The target is the ribosome hibernation promoting factor from Phycisphaerae.

Target sequence: MQINISTKHTELTPTIEEYALKKANRLTRYFDRTESIELILDKTKNSHEIEIIVTIEHSDPIIARAESTDLYACIDLCIDRATRQLTDHKSKLRDSKHNPPMGGSKP

Starting binder sequence: SELERLKASYLRALRMYKSQIFQYSDDPRIRELVSRALSRVERSNASLEELRRVARRFGRIYRRVRREAEAAAAQ

The two are predicted to dock like this:
Amino acid sequence: MQINISTKHTELTPTIEEYALKKANRLTRYFDRTESIELILDKTKNSHEIEIIVTIEHSDPIIARAESTDLYACIDLCIDRATRQLTDHKSKLRDSKHNPPMGGSKP
Amino acid sequence: SELERLKASYLRALRMYKSQIFQYSDDPRIRELVSRALSRVERSNASLEELRRVARRFGRIYRRVRREAEAAAAQ
């Protein structure tokens, strides 16, 4: 499991980096099929933009984005959106496991 | 466009897999194969379907090299 933070046109303080890593690490505890997580932080003139990409075993990547003038709020929003997508994905996997396919496969 | 943003996100996912593969394998043949495949889709106007296919391939390579490295460390 690997969690990375990349930056464009901005730098992170150690405090913000630690906050973002802590929030992202919670995602891995909820979803054990996660293979990697990357947060990509960018700043325009007045706005922070964050994209999170989560690679998952046997699935297409989960991609979430957020924008805010407040960096901490942007991190929280992006993580929340990723969490919702992972929760939805986990629910679909649980339903598939509960009702296994009759010899068919799922993408 | 939304399609171009999604393709860029998939290219990022491929780079994430490449980084993990390199972390678990020093095999120059595997490293070159992964690097060449990534460079090819980065320079072409690869379809989303092709990017998904390459991502699935990189995922399989990642899981193989991870498993092999973990097995070697257990000896």
């Amino acid at each position: 499991m690997q969690i990375n933070i990349s930056t464009k046109h901005t730098e992170l303080t150690p405090t913000i980096e630690e906050y973002a890593l802590k929030k992202a690490n919670r995602l891995t505890r909820y979803f054990d099929r996660t293979e990697s997580i990357e947060l990509i932080l960018d700043k325009t003139k007045n706005s922070h933009e964050i994209e999170i990409i989560v690679t998952i075993e046997h699935s297409d990547p989960i991609i979430a984005r957020a924008e805010s003038t407040d960096l901490y709020a942007c991190i929280d929003l992006c993580i929340d959106r990723a969490t919702r997508q992972l929760t939805d994905h986990k629910s679909k996997l649980r339903d598939s496991k509960h009702n296994p396919p009759m010899g068919g496969s799922k993408p | 466009s939304e399609l171009e943003r999604l393709k860029a996100s998939y290219l990022r996912a491929l780079r994430m897999y490449k980084s993990q593969i390199f972390q678990y394998s020093d095999d120059p043949r595997i490293r070159e194969l992964v690097s060449r495949a990534l460079s090819r889709v980065e320079r072409s106007n690869a379809s989303l379907e092709e990017l998904r296919r390459v991502a699935r391939r990189f995922g399989r390579i990642y899981r193989r090299v991870r498993r092999e490295a973990e097995a070697a460390a257990a000896q």

Nobody has measured binding here, so every structure and outcome we discuss is a computed prediction.

## Design 1

We begin in the binder's first helix, with Met16 to Tyr, Ser19 to Asp and Gln20 to Arg. Met16 rests on the target's Ser36, Ile37, Glu38 and Ile53, Ser19 grazes its Gln2, and Gln20 hydrogen-bonds to its Glu35 backbone.

Relative to the start, the predicted interaction is far weaker. No reliable placement emerges. A rigid ring may fit poorly where flexible methionine lay, though any of the three could be responsible.

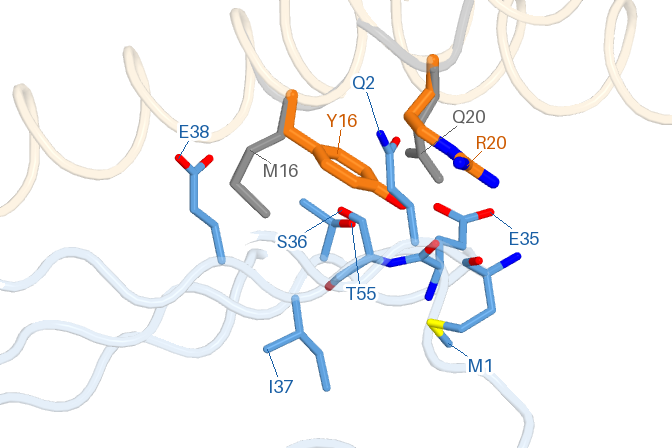
Met16 to Tyr and Gln20 to Arg, overlaid on the earlier pose near target Glu35 to Glu38, with old side chains gray, new ones orange and target residues blue. Here and below, any dashes link polar atoms that lie close in one sampled model; the text counts only contacts that most of the models share.

## Design 2

Next come Tyr17 to Arg and, in the third helix, Ala55 to Tyr. Tyr17 hydrogen-bonds to target Glu35 and leans on target Thr55, while Ala55 has no lasting contact.

The predicted effect is probably a wash, so we keep the start. Arg17 forms a salt bridge with target Glu35 and bonds to the backbone of target Ile56. The binder's Tyr55 covers target Thr55, Asp60 and Pro61, and its Arg63 meets target His58. These gains may merely offset the lost Tyr17 ring.

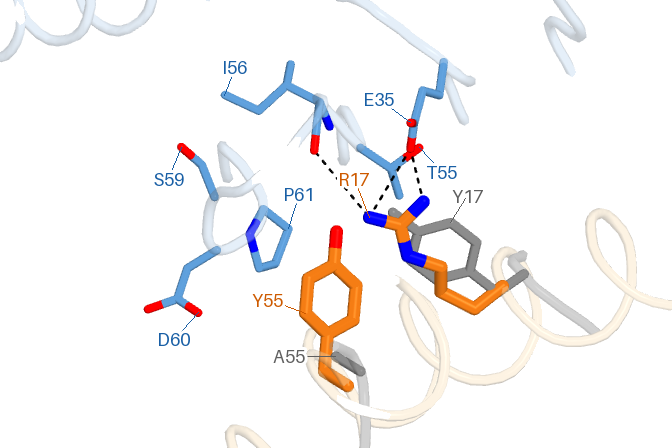
Tyr17 to Arg and Ala55 to Tyr, with target Glu35, Thr55, Ile56, Asp60 and Pro61.

## Design 3

Here we make Arg12 to Tyr, Ala13 to Lys and Tyr62 to Met. Arg12 pairs with target Glu38 and lies on Ile40 and Ile53, near the like-charged Lys8. Ala13 brushes target Ile53, Thr55 and Pro61, and Tyr62 rests on target Glu35.

The modelled consequence is weakened binding. Tyr12 keeps the packing without the salt bridge, Lys13 reaches the backbone of target Ile56 and Ser59, and Met62 hardly meets the target. The binder shifts, and its Ser9 loses hydrogen bonds to target Glu51 and Arg65. The new contacts apparently fail to repay those losses.

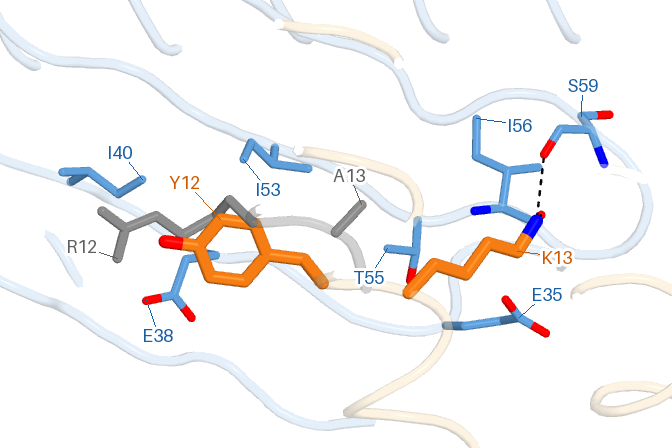
Arg12 to Tyr and Ala13 to Lys, with target Glu38, Ile40, Ile53, Ile56 and Ser59.

## Design 4

Now take Ser9 to Tyr, Tyr17 to Ser and Gln20 to Asn. Ser9 bonds to target Glu51 and Arg65 and touches Ile63, while the other two bond to target Glu35.

The prediction is a large regression from the best design so far. The binder finds no dependable position. Tyrosine may crowd serine's niche, and the shorter residues may not reach their partner.

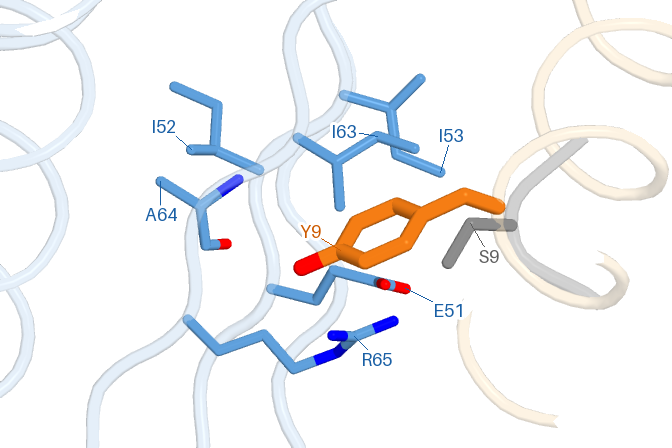
Ser9 to Tyr, overlaid on the earlier pose near target Glu51, Ile63 and Arg65.

## Design 5

We try Arg5 to Tyr and Tyr17 to Leu. Arg5 lies against target Arg65 despite their shared charge, and Tyr17 contacts target Glu35 and Thr55.

This pair is predicted to reduce affinity sharply. The docking becomes uncertain. Leucine cannot hydrogen-bond to the glutamate, which may outweigh any relief from charge repulsion.

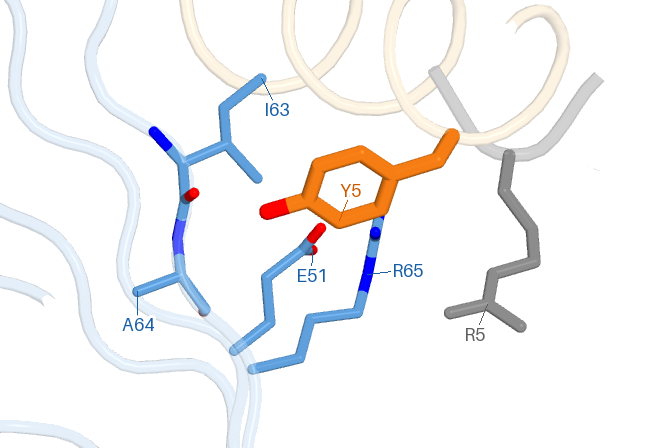
Arg5 to Tyr, overlaid on the earlier pose near target Ile63 and Arg65.

## Design 6

The substitutions are Gln23 to His and Arg52 to Glu. Gln23 skims target Gln2, and Arg52, in the third helix, forms a salt bridge with target Asp60.

Predicted binding goes down steeply. We get no trustworthy complex, possibly because the charge reversal sets one acid against another.

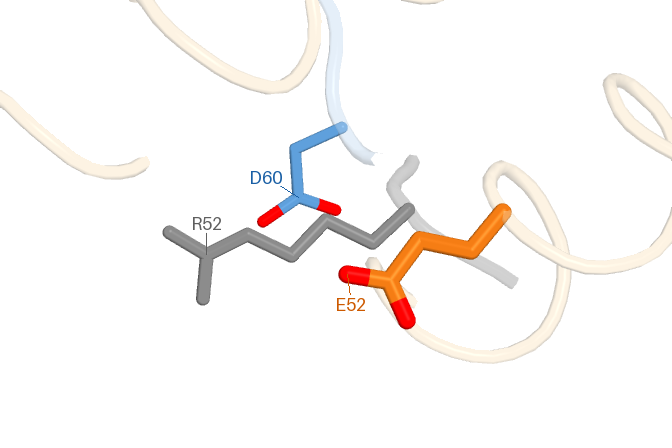
Arg52 to Glu, with target Asp60.

## Design 7

Consider Arg5 to Ala and Gln23 to Glu. The arginine lies on target Arg65, and the glutamine just reaches target Gln2.

Relative to the best design so far, the modelled interaction is much weaker. No clear pose remains. Arg5 may supply useful packing, or the added acid may be unwelcome beside this acidic surface.

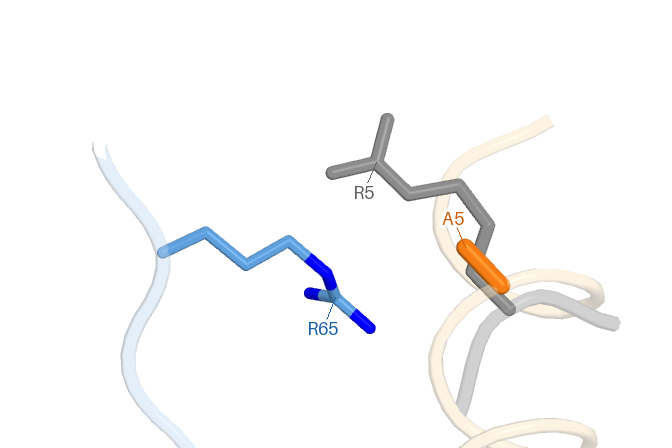
Arg5 to Ala, with target Arg65.

## Design 8

We combine Tyr17 to Leu with Ser19 to Glu. Tyr17 bonds to target Glu35, and Ser19 sits at the fringe by target Gln2.

The prediction points to a severe impairment. The binder's placement is unresolved. As in design 5, losing a hydrogen-bond donor at position 17 is a plausible cause, though not an isolated one.

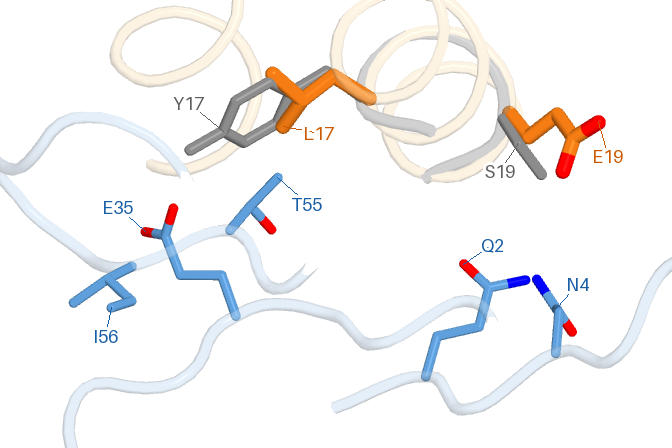
Tyr17 to Leu and Ser19 to Glu, overlaid on the earlier pose near target Gln2, Glu35 and Thr55.

## Design 9

This design has Tyr10 to Lys, Gln20 to Tyr and Arg52 to Met. Tyr10 covers target Pro61 and Ile63, Gln20 bonds to the target's Glu35 backbone, and Arg52 pairs with target Asp60.

The computed consequence is greatly weakened binding. No convincing arrangement appears. Lysine is probably a poor cover for that nonpolar patch, although the other substitutions also remove contacts.

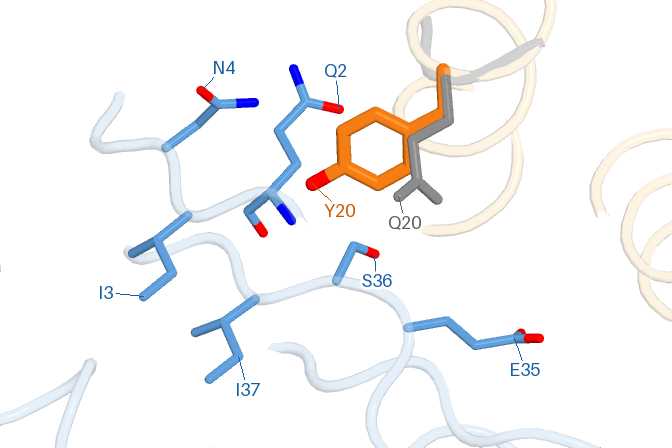
Gln20 to Tyr, overlaid on the earlier pose near target Gln2, Glu35 and Ser36.

## Design 10

Now we pair Arg5 to Tyr with Met16 to Tyr. Arg5 meets target Arg65, and Met16 spans target Ser36 to Glu38 and Ile53.

The model gives a major step back from the best design so far. The pose is undetermined. Flat strand surfaces may suit flexible chains better than these rings, but neither substitution is tested alone.

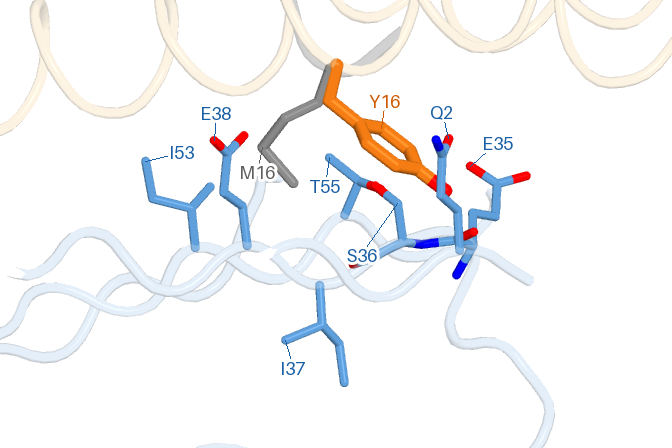
Met16 to Tyr, overlaid on the earlier pose near target Ser36, Ile37, Glu38 and Ile53.

## Design 11

Here are Met16 to Tyr, Tyr17 to Leu and Gln20 to Leu. The original residues all contact the target strand running from Glu35 to Glu38.

Together they are predicted to cut affinity heavily. The binder has no assured seat. Tyr16 and Leu17 have each appeared in other large losses, so we learn little about Leu20.

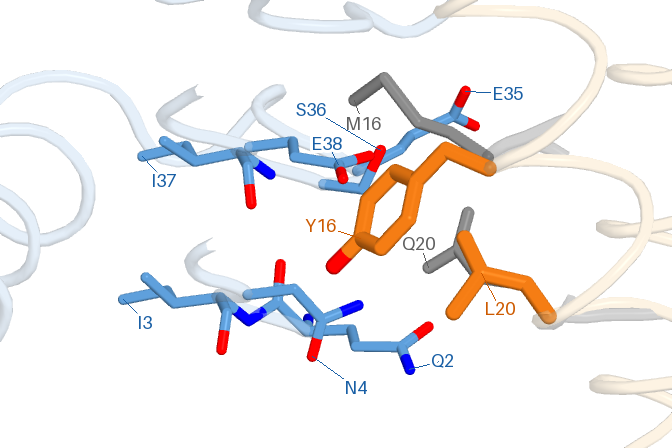
Met16 to Tyr and Gln20 to Leu, overlaid on the earlier pose near target Glu35 to Glu38.

## Design 12

Next are Tyr10 to Leu, Tyr17 to Asp and Arg52 to Glu. On the target, these positions meet Pro61 and Ile63, Glu35 and Thr55, and Asp60, respectively.

Expected binding falls a long way. No credible complex forms in the model. Both new acids would face target acids, making repulsion a likely contributor.

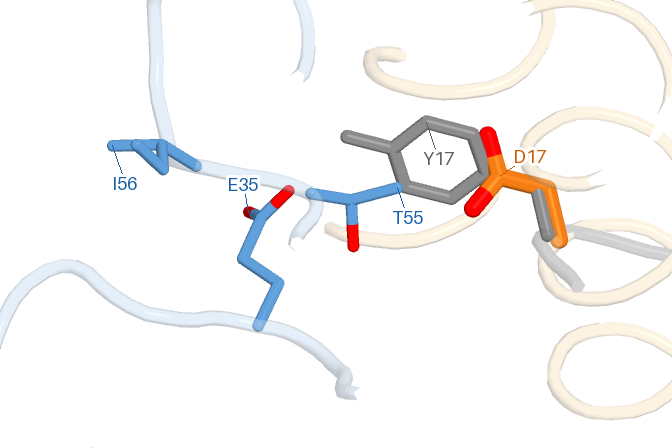
Tyr17 to Asp, overlaid on the earlier pose near target Glu35, Thr55 and Ile56.

## Design 13

We turn to Leu6 to Met and Tyr10 to Trp. Leu6 lightly touches target Ile63 and Arg65, while Tyr10 lies on target Pro61 and Ile63.

Against the best design so far, the predicted interaction is far weaker. The binding position is left in doubt. Both substitutions are fairly conservative, which suggests this patch is particular about shape.

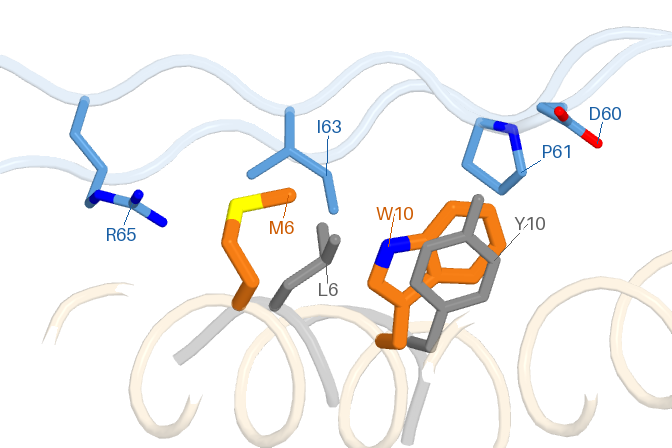
Leu6 to Met and Tyr10 to Trp, with target Asp60, Pro61, Ile63 and Arg65.

## Design 14

Take Ser9 to Ala, Gln20 to Asp and Arg52 to Thr. Their polar partners on the target are Glu51 and Arg65, the Glu35 backbone, and Asp60, respectively.

A large impairment is the probable result in the model. No firm pose is found. Alanine adds no bulk, so serine's hydroxyl may matter, although Asp20 also brings negative charge toward target Glu35.

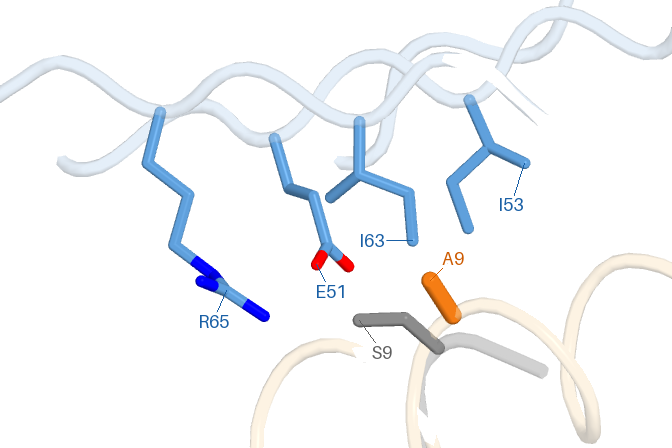
Ser9 to Ala, overlaid on the earlier pose near target Glu51, Ile63 and Arg65.

## Design 15

Now we make Leu14 to Ile in the first helix and Asn45 to Asp in a loop. Neither residue has a lasting contact with the target.

The predicted consequence is greatly strengthened binding, and both substitutions carry forward into the new best design so far. Neither new residue holds onto the target. Binder Arg63 gains contact with target His58, but it also does so in design 2, so the contacts don't explain this result. The binder's own fold may be better supported.

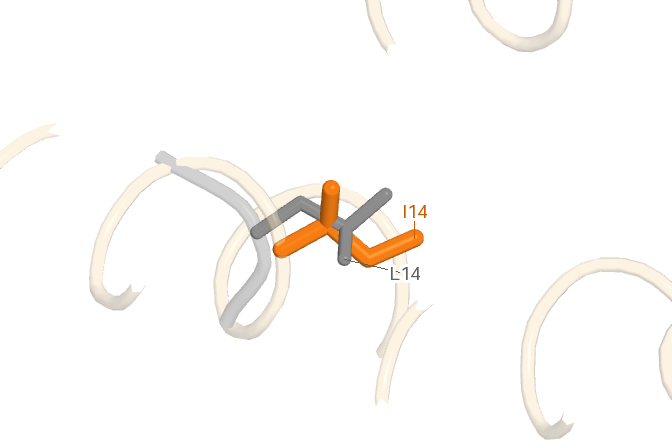
Leu14 to Ile, with no target residue near enough to draw.

## Design 16

On that background we make Tyr17 to Arg, Gln20 to Leu and Ala55 to Tyr. Tyr17 contacts target Glu35 and Thr55, Gln20 bonds to the target's Glu35 backbone, and Ala55 has no regular partner.

The prediction is an improvement on the best design so far, and we keep all three. Arg17 pairs with target Glu35 and bonds to the Ile56 backbone. Leu20 rests on target Glu35 and Ser36, and binder Tyr55 covers target Thr55, Asp60 and Pro61. Binder Arg12 and Met16 gain packing, while Arg52 and Arg63 lose their salt bridges, and Arg63 leaves target Glu57.

Broader packing probably outweighs those losses. We cannot credit Leu20 alone, because this design also differs from design 2 at positions 14 and 45.

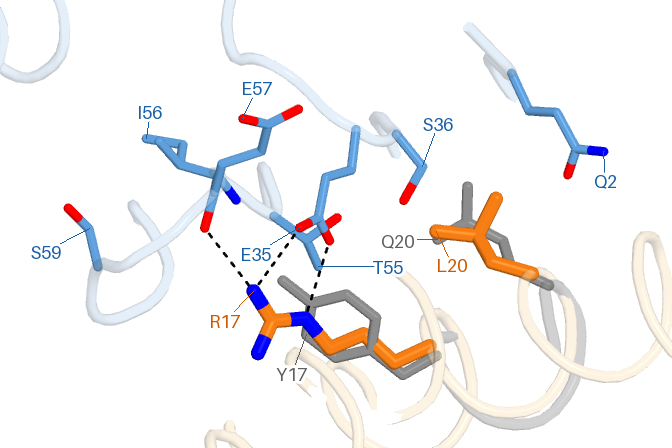
Tyr17 to Arg and Gln20 to Leu, with target Glu35, Ser36, Thr55 and Ile56.

## What this target wants

Design 16 is the best overall, with a confidently modelled interface and far better predicted binding than the start. It carries Ile14, Arg17, Leu20, Asp45 and Tyr55.

Final binder sequence: SELERLKASYLRAIRMRKSLIFQYSDDPRIRELVSRALSRVERSDASLEELRRVYRRFGRIYRRVRREAEAAAAQ

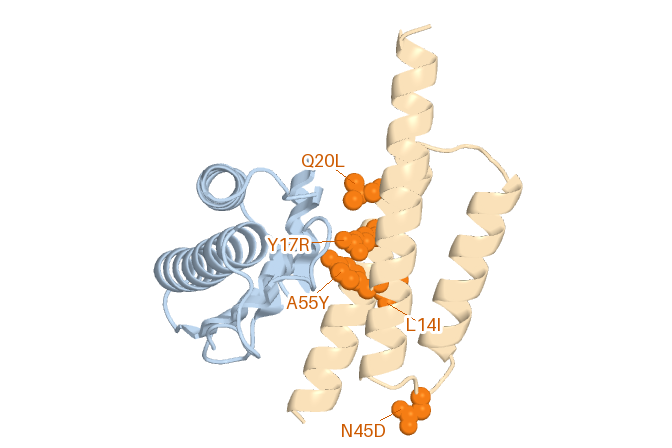
The final complex, with the target pale blue, the binder pale orange and the substituted side chains as orange spheres.

The predictions favor a first helix laid across the target's strands. It needs a small polar Ser9 for target Glu51 and Arg65, Tyr10 for Pro61 and Ile63, Arg12 for Glu38, and a flexible Met16 across Ser36 to Glu38 and Ile53. Position 17 does best with a long hydrogen-bond donor toward target Glu35, and position 20 accepts leucine.

From the third helix, the favored design lays Tyr55 over the target's Asp60 and Pro61. At the edges, binder Glu2 and Arg66 pair with target Arg65 and Glu57. Positions away from the interface also deserve attention, as Ile14 and Asp45 together show.

The predictions argue against acids facing target Glu35 or Asp60, tyrosine at binder positions 9 or 16, leucine at 17, and replacing Arg5 or Tyr10. Each of those warnings comes from combined substitutions, so the individual blame remains an inference.